User: The target is large ribosomal subunit protein eL22.

Target sequence: MGGQKKKQVLKFTLDCTHPVEDGIMDAANFEQFLQERIKVNGKAGNLGGGVVTIERSKSKITVTSEVPFSKRYLKYLTKKYLKKNNLGDWLCVVINQDEEEEEDKD

Starting binder sequence: PSNKELARRFVRTLLEGGIDDEDEVRRLIRRYLPSLRSKDVIDFLAYNWRNYRGDPEEFIELIVYFLENQDDDQ

Folding the sequences together gives this model.
Amino acid sequence: MGGQKKKQVLKFTLDCTHPVEDGIMDAANFEQFLQERIKVNGKAGNLGGGVVTIERSKSKITVTSEVPFSKRYLKYLTKKYLKKNNLGDWLCVVINQDEEEEEDKD
Amino acid sequence: PSNKELARRFVRTLLEGGIDDEDEVRRLIRRYLPSLRSKDVIDFLAYNWRNYRGDPEEFIELIVYFLENQDDDQ
């Protein structure tokens, strides 16, 4: 009966509206960077077929994770992307963590 | 010792000890990186060592970032 923990699904929204409207960021390029850099999907360089998902709607990127994941890790990656692309240290991407979602299975 | 030296020593301990067990990594985080206070960061590091042991320099950089940015989690 080893099921001490329920599976949790963490959800984060990266809101790139301002830097995209200012013409300094390409949200699709940033989405691709996240897909290539997030290493929490069981194997380096891929998303593990759904363990972590990354979806974009216009200038908002949604990241979901069935494994331990941190908003601070997303901040790290965002800052790395901004510095690599010479966009400075502006806190122009807003990262919010939504409520945890649990999958209730019978 | 600097945060980089602390992170480097911690990662060396993991590599030299062949540590892969998540609970053992978490225990070692609390021993060698006691200033990390955030549970989600500790859990993230403990779980993800398995994904980063092929790139220990990146894991060191990540630990340094977490050590230096503990108050930004709001």
């Amino acid at each position: 009966m080893g099921g001490q923990k329920k599976k949790q699904v963490l959800k984060f929204t990266l809101d790139c509206t301002h830097p995209v409207e200012d013409g300094i960021m390409d949200a699709a390029n940033f989405e691709q960077f996240l897909q290539e850099r997030i290493k929490v999907n069981g194997k380096a360089g891929n998303l593990g077929g759904g363990v972590v998902t990354i979806e974009r709607s216009k200038s908002k990127i949604t990241v979901t994770s069935e494994v331990p994941f941190s908003k601070r890790y997303l901040k790290y990656l965002t800052k790395k992307y901004l510095k690599k692309n010479n966009l400075g240290d502006w806190l122009c991407v807003v990262i919010n963590q939504d409520e945890e979602e649990e999958e209730d299975k019978d | 010792p600097s945060n980089k030296e602390l992170a480097r020593r911690f990662v060396r301990t993991l590599l030299e000890g062949g540590i892969d067990d998540e609970d053992e990594v978490r225990r070692l985080i609390r021993r060698y990186l006691p200033s990390l206070r955030s549970k989600d960061v500790i859990d993230f590091l403990a779980y993800n060592w398995r994904n980063y042991r092929g790139d220990p320099e990146e894991f060191i950089e990540l630990i340094v970032y977490f050590l230096e940015n503990q108050d930004d989690d709001q």

Every structure and effect on binding discussed here is computed, not measured.

What does the first trial, E61→D in the binder, do?

Model: The predicted effect is neutral, so the starting design remains the reference, the best design so far. In helix 4, E61 rests against target Y76 and forms a salt bridge with target K80. The shorter aspartate loses the bridge and only grazes Y76, suggesting these contacts are dispensable.

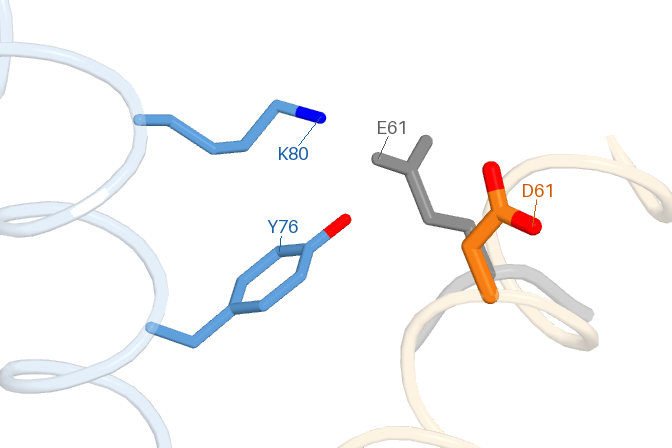
E61→D is shown with the old side chain in gray, the new in orange, and target Y76 and K80 in blue. These views use one predicted model apiece and draw its polar contacts as dashes; only those that persist from model to model count as bonds in the text.

User: What about D43→E, N51→Q and F66→Y together?

Model: They are predicted to impair binding severely. In the reference, helix 3's D43 brushes target P68, while N51 touches target K39 and V40 and hydrogen-bonds to the K39 backbone. Helix 4's F66 lies against target R72 and Y73. The variant cannot be placed reliably, and no single mutation can be blamed.

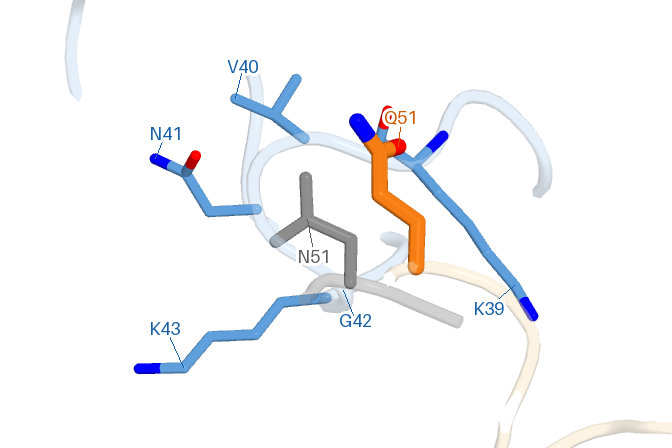
N51→Q is shown with target K39, V40, N41, G42 and K43.

User: How do Y52→W, E58→I and D73→N fare?

Model: The predicted effect is strongly negative. Binder Y52, in helix 3, touches target K39 and hydrogen-bonds to Y73. In helix 4, E58 pairs with target R37, and D73 skims target K71, R72 and K75. Extra bulk or lost negative charge could be responsible, but the variant has no dependable bound structure to consult.

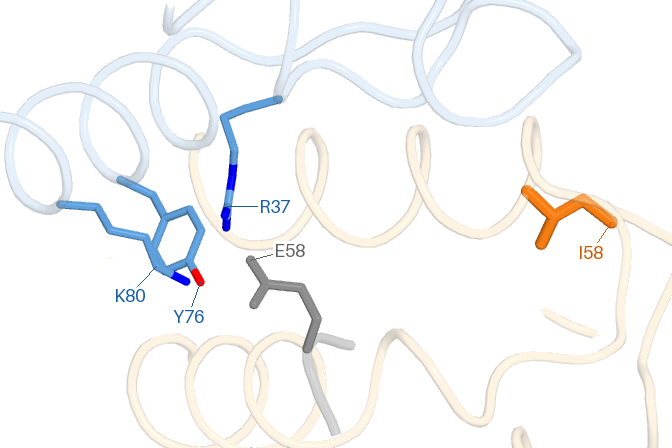
E58→I is laid onto the earlier design's pose, beside target R37, Y76 and K80.

User: And F66→Y alone?

Model: This design is far less likely to bind, by the model, and its position on the target becomes uncertain. Tyrosine adds only a hydroxyl to the ring lying against target R72 and Y73, so the site probably lacks room or a partner for that polar group. This mutation could suffice to explain the second trial.

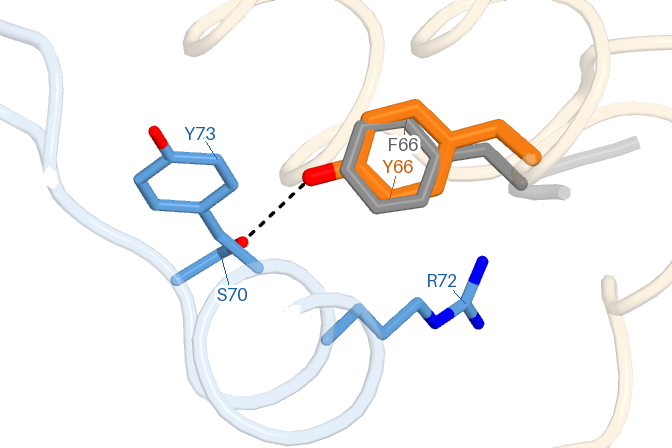
F66→Y appears with target S70, R72 and Y73.

User: What happens with Y65→L, D72→Y and Q74→T?

Model: The predicted effect is large and negative. Binder Y65, in helix 4, leans on target Y76 and K79, while D72 and Q74, near the binder's end, hardly reach target K75. No reliable arrangement emerges for the variant, leaving the cause unresolved.

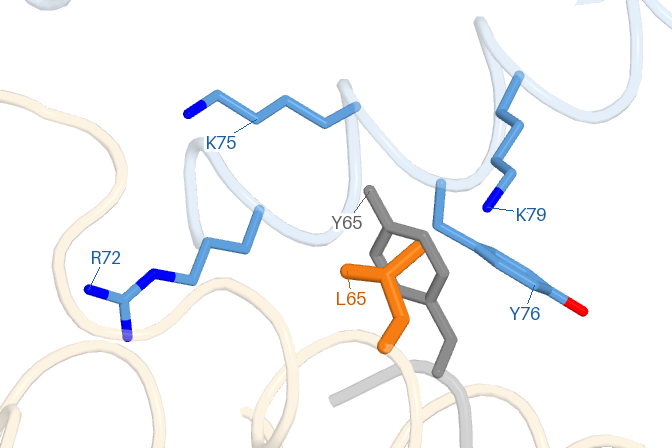
Y65→L is shown with target R72, K75, Y76 and K79.

User: What do E58→G, Q70→D and D73→E do?

Model: These helix 4 mutations are predicted to impair binding. Binder G58 loses the salt bridge to target R37, D70 replaces a backbone hydrogen bond to target R72 with a salt bridge, and E73 just grazes target K71. Binder E61 gains a hydrogen bond to target Y76. The lost bridge, or glycine's tendency to loosen helices, may outweigh the gains.

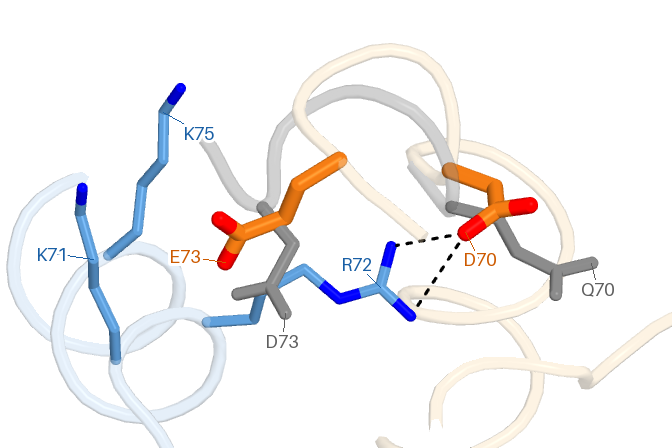
D73→E and Q70→D appear with target K71, R72 and K75.

User: How about D55→S, E61→Q and L62→F?

Model: By the model, binding becomes much less likely. The mutations remove the charges pairing the binder's loop residue D55 with target K39, and its E61 with target K80. They also enlarge helix 4's L62, which sits against target Y73 and Y76. Crowding is plausible, but the variant's placement is too uncertain to tell.

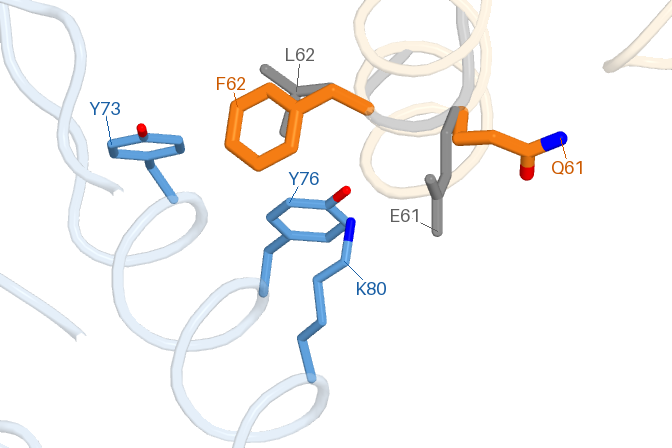
L62→F and E61→Q are laid onto the earlier design's pose, beside target Y73, Y76 and K80.

User: And L62→I?

Model: It is predicted to improve binding and becomes the reference. Isoleucine meets the same target residues, Y73 and Y76, but branches closer to the backbone. Binder E61 gains a hydrogen bond to target Y76, and binder Y65 now reaches target R72 and K75, although binder D40 loses its bond to target S70. The new shape may seat helix 4 more snugly.

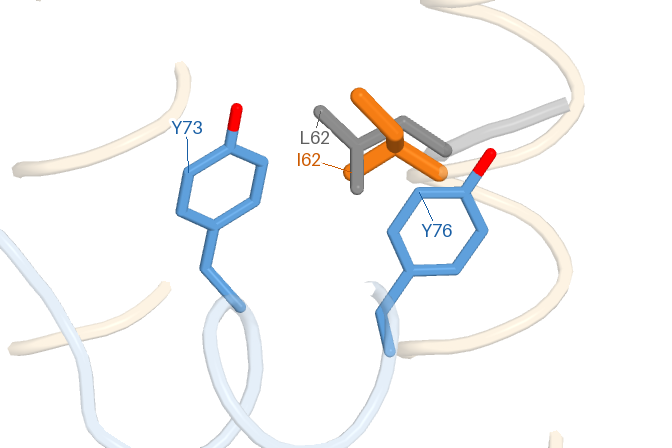
L62→I is shown with target Y73 and Y76.

User: What comes of V41→D, N51→S and Y52→F?

Model: The predicted effect is positive, and these helix 3 mutations all join the reference. Binder D41 keeps valine's contact with target R72, adding a salt bridge to it and a hydrogen bond to target S70. Binder S51 does what asparagine does in the previous reference, touching target K39 and G42 and bonding to the N41 and G42 backbone. Binder F52 stays against target K39 and exchanges a hydrogen bond to Y73 for packing.

Elsewhere, binder F44, Y47 and E58 gain contacts with target S70, N41 and K39 respectively, while hydrogen bonds to target Y76 and R72 disappear. An acid beside arginine is an appealing explanation, but the trial does not isolate it.

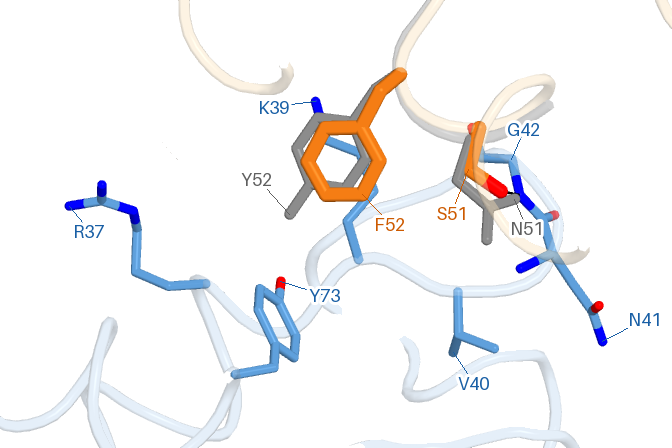
N51→S and Y52→F appear with target R37, K39, V40, N41, G42 and Y73.

User: What about F52→E, E58→L and D72→Y?

Model: This variant is less likely to bind, by the model. Binder E52 takes over the salt bridge to target K39, which L58 now merely rests against, but the ring contact with target Y73 is gone. Binder Y72 gives up aspartate's bridge to target K75. Either loss could contribute.

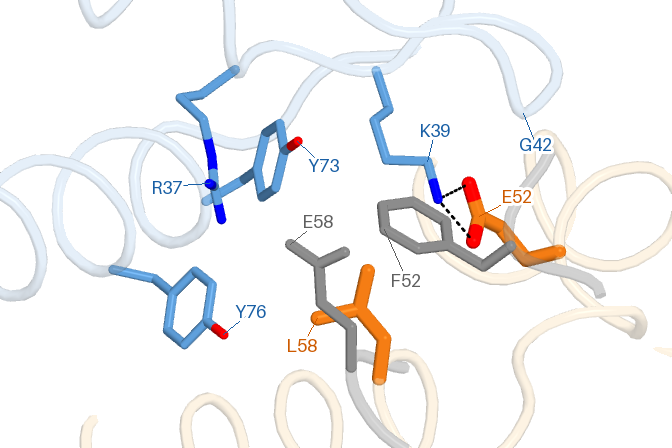
F52→E and E58→L are shown with target R37, K39, G42, Y73 and Y76.

User: How do D20→I, I29→V and Y65→I turn out?

Model: Together they are predicted to improve binding, and all enter the reference. Binder positions 20, in a loop, and 29, in helix 2, have no lasting target contact before or after. Binder I65 retains target R72 and Y76 but releases K75 and K79. Binder S38 and N48 gain hydrogen bonds to target R72 and the K39 backbone respectively, and binder D43 settles against target P68, while S51 and E61 in the binder lose some contact. The binder may sit differently, though the contacts do not reveal which mutation helps.

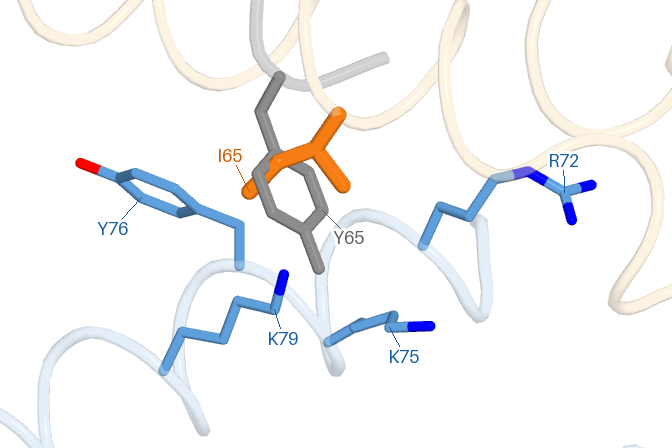
Y65→I appears with target R72, K75, Y76 and K79.

User: What follows from F66→G, N69→E and D73→M?

Model: The predicted effect is strongly negative. In helix 4, glycine removes the ring covering target S70, R72 and Y73, and methionine loses salt bridges to target K71 and R72. Binder E69 forms bridges to target R72 and K75 in place of hydrogen bonds, but these apparently cannot compensate.

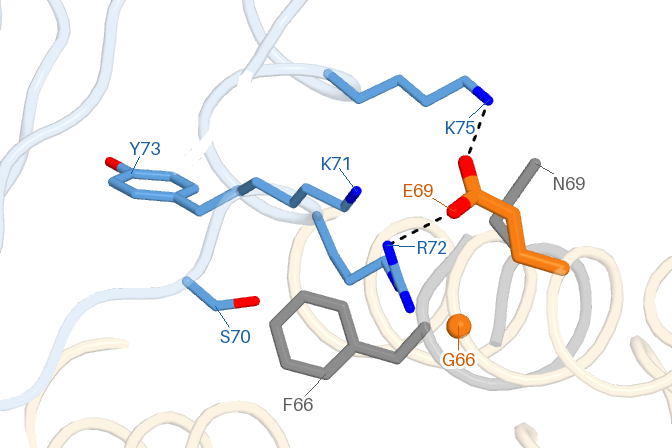
N69→E and F66→G are shown with target S70, K71, R72, Y73 and K75.

User: And R50→Q, F52→I and F66→Q?

Model: The model makes this design much less likely to bind. Binder position 50, in helix 3, loses only a faint touch on target G42. Binder I52, however, lets go of target K39 and Y73, and Q66 keeps only target R72. Stripping the aromatic rings away from target Y73 is a likely cause.

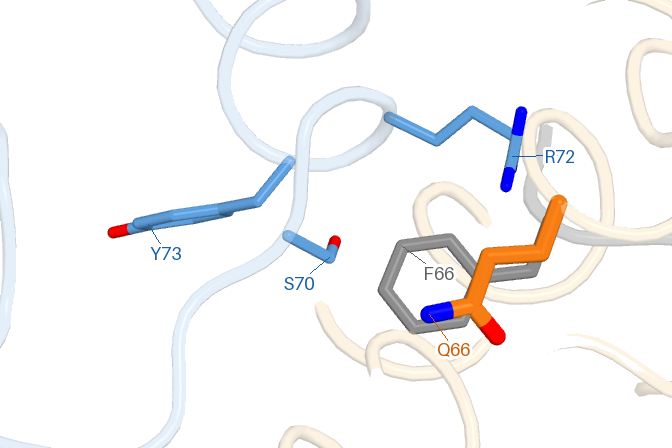
F66→Q appears with target S70, R72 and Y73.

User: What does D41→P do?

Model: It is predicted to impair binding greatly. Proline still touches target R72 but loses the salt bridge to it and the hydrogen bond to target S70. That supports a role for aspartate's polar contacts, although proline may also distort helix 3.

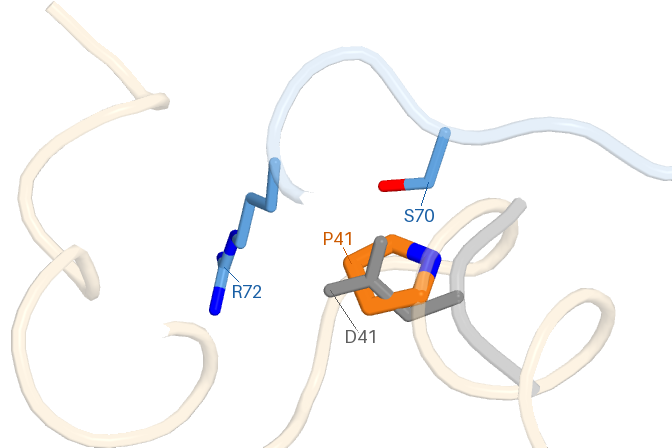
D41→P is shown with target S70 and R72.

User: How about I65→V?

Model: Predicted binding is essentially unchanged, and the reference keeps I65. The smaller valine holds target Y76 but not R72. Binder E61 gains a hydrogen bond to target Y76, while binder E58 loses its bridge to target K39 and binder N48 its bonds to the target backbone. Those contacts therefore seem replaceable.

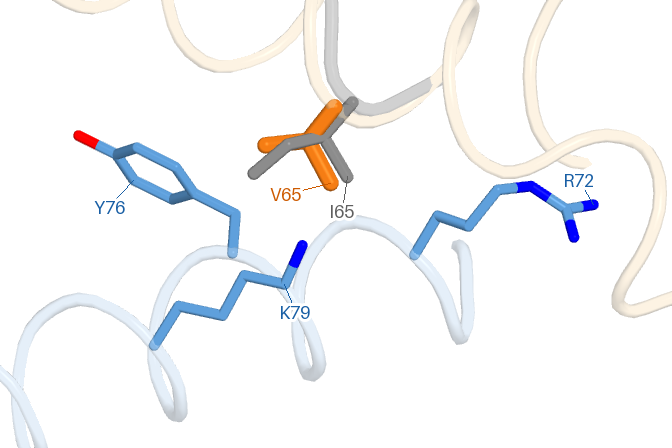
I65→V appears with target R72, Y76 and K79.

User: And F44→I?

Model: Binding is far less likely, by the model, which finds no trustworthy placement for the variant. In helix 3, F44 spreads across target F69, S70 and Y73. Isoleucine is also hydrophobic, so the ring's size and flatness probably matter.

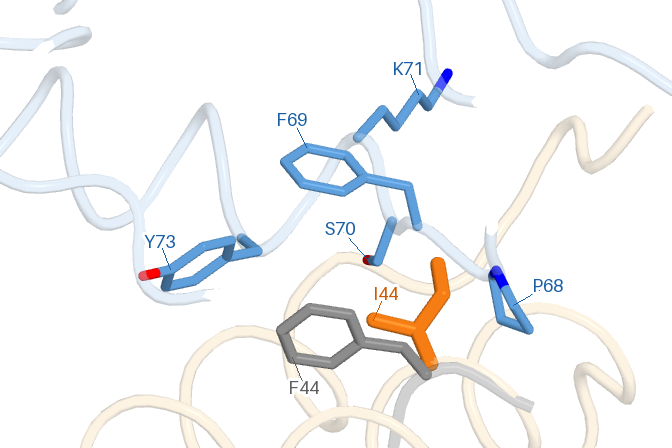
F44→I is laid onto the earlier design's pose, beside target P68, F69, S70, K71 and Y73.

User: What happens with D40→E, Y47→W and F66→L?

Model: They are predicted to impair binding sharply. In helix 3, E40 loses aspartate's hydrogen bond to target Q97, while W47 preserves tyrosine's contact with target V67 and P68. Binder L66 keeps target R72 but loses S70 and Y73. This fits a need for phenylalanine there, though the other mutations may contribute.

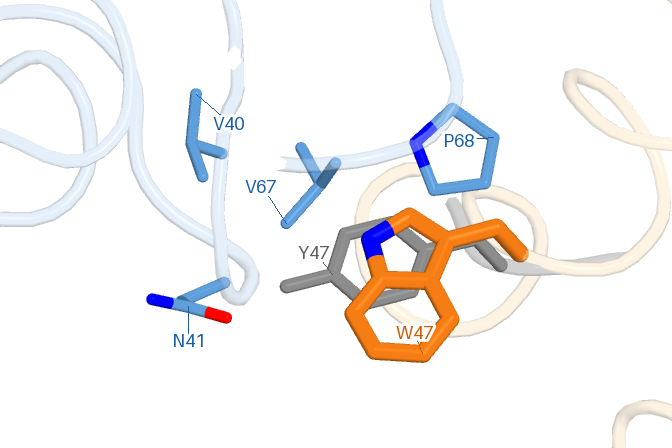
Y47→W is shown with target V40, N41, V67 and P68.

User: Which design is best overall, and what does this target want?

Model: The reference from the eleventh trial is best, and far more likely to bind than the start, by the model. It carries D20→I, I29→V, V41→D, N51→S, Y52→F, L62→I and Y65→I.

Final sequence: PSNKELARRFVRTLLEGGIIDEDEVRRLVRRYLPSLRSKDDIDFLAYNWRSFRGDPEEFIEIIVIFLENQDDDQ

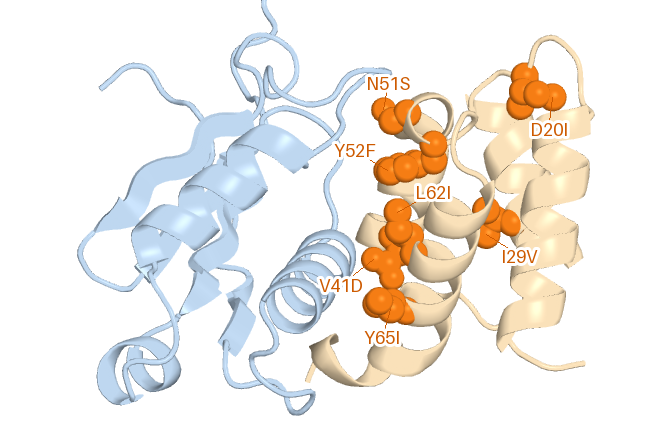
The final complex shows the target in pale blue and the binder in pale orange, with side chains that differ from the start as orange spheres.

The predictions favor a closely fitted hydrophobic patch around target Y73 and Y76, supplied by binder helices 3 and 4. That means phenylalanine at binder positions 44 and 66 and, on less direct evidence, 52, with isoleucine at 62 and isoleucine or valine at 65.

Around this patch, they favor acids facing the target's basic residues: binder D41 at target R72, binder D72 at target K75, and binder D73 at target K71 and R72. Binder S51 bonds to the target's loop backbone, and binder Y47 covers target V67 and P68. Most of these positions are tested only in combination, and the bridge to target K80 appears optional.

The clearest things to avoid in the binder, by the predictions, are tyrosine at 66, isoleucine at 44 and proline at 41. Combinations that remove the ring at 52 or 66 also fare poorly, even when new salt bridges form.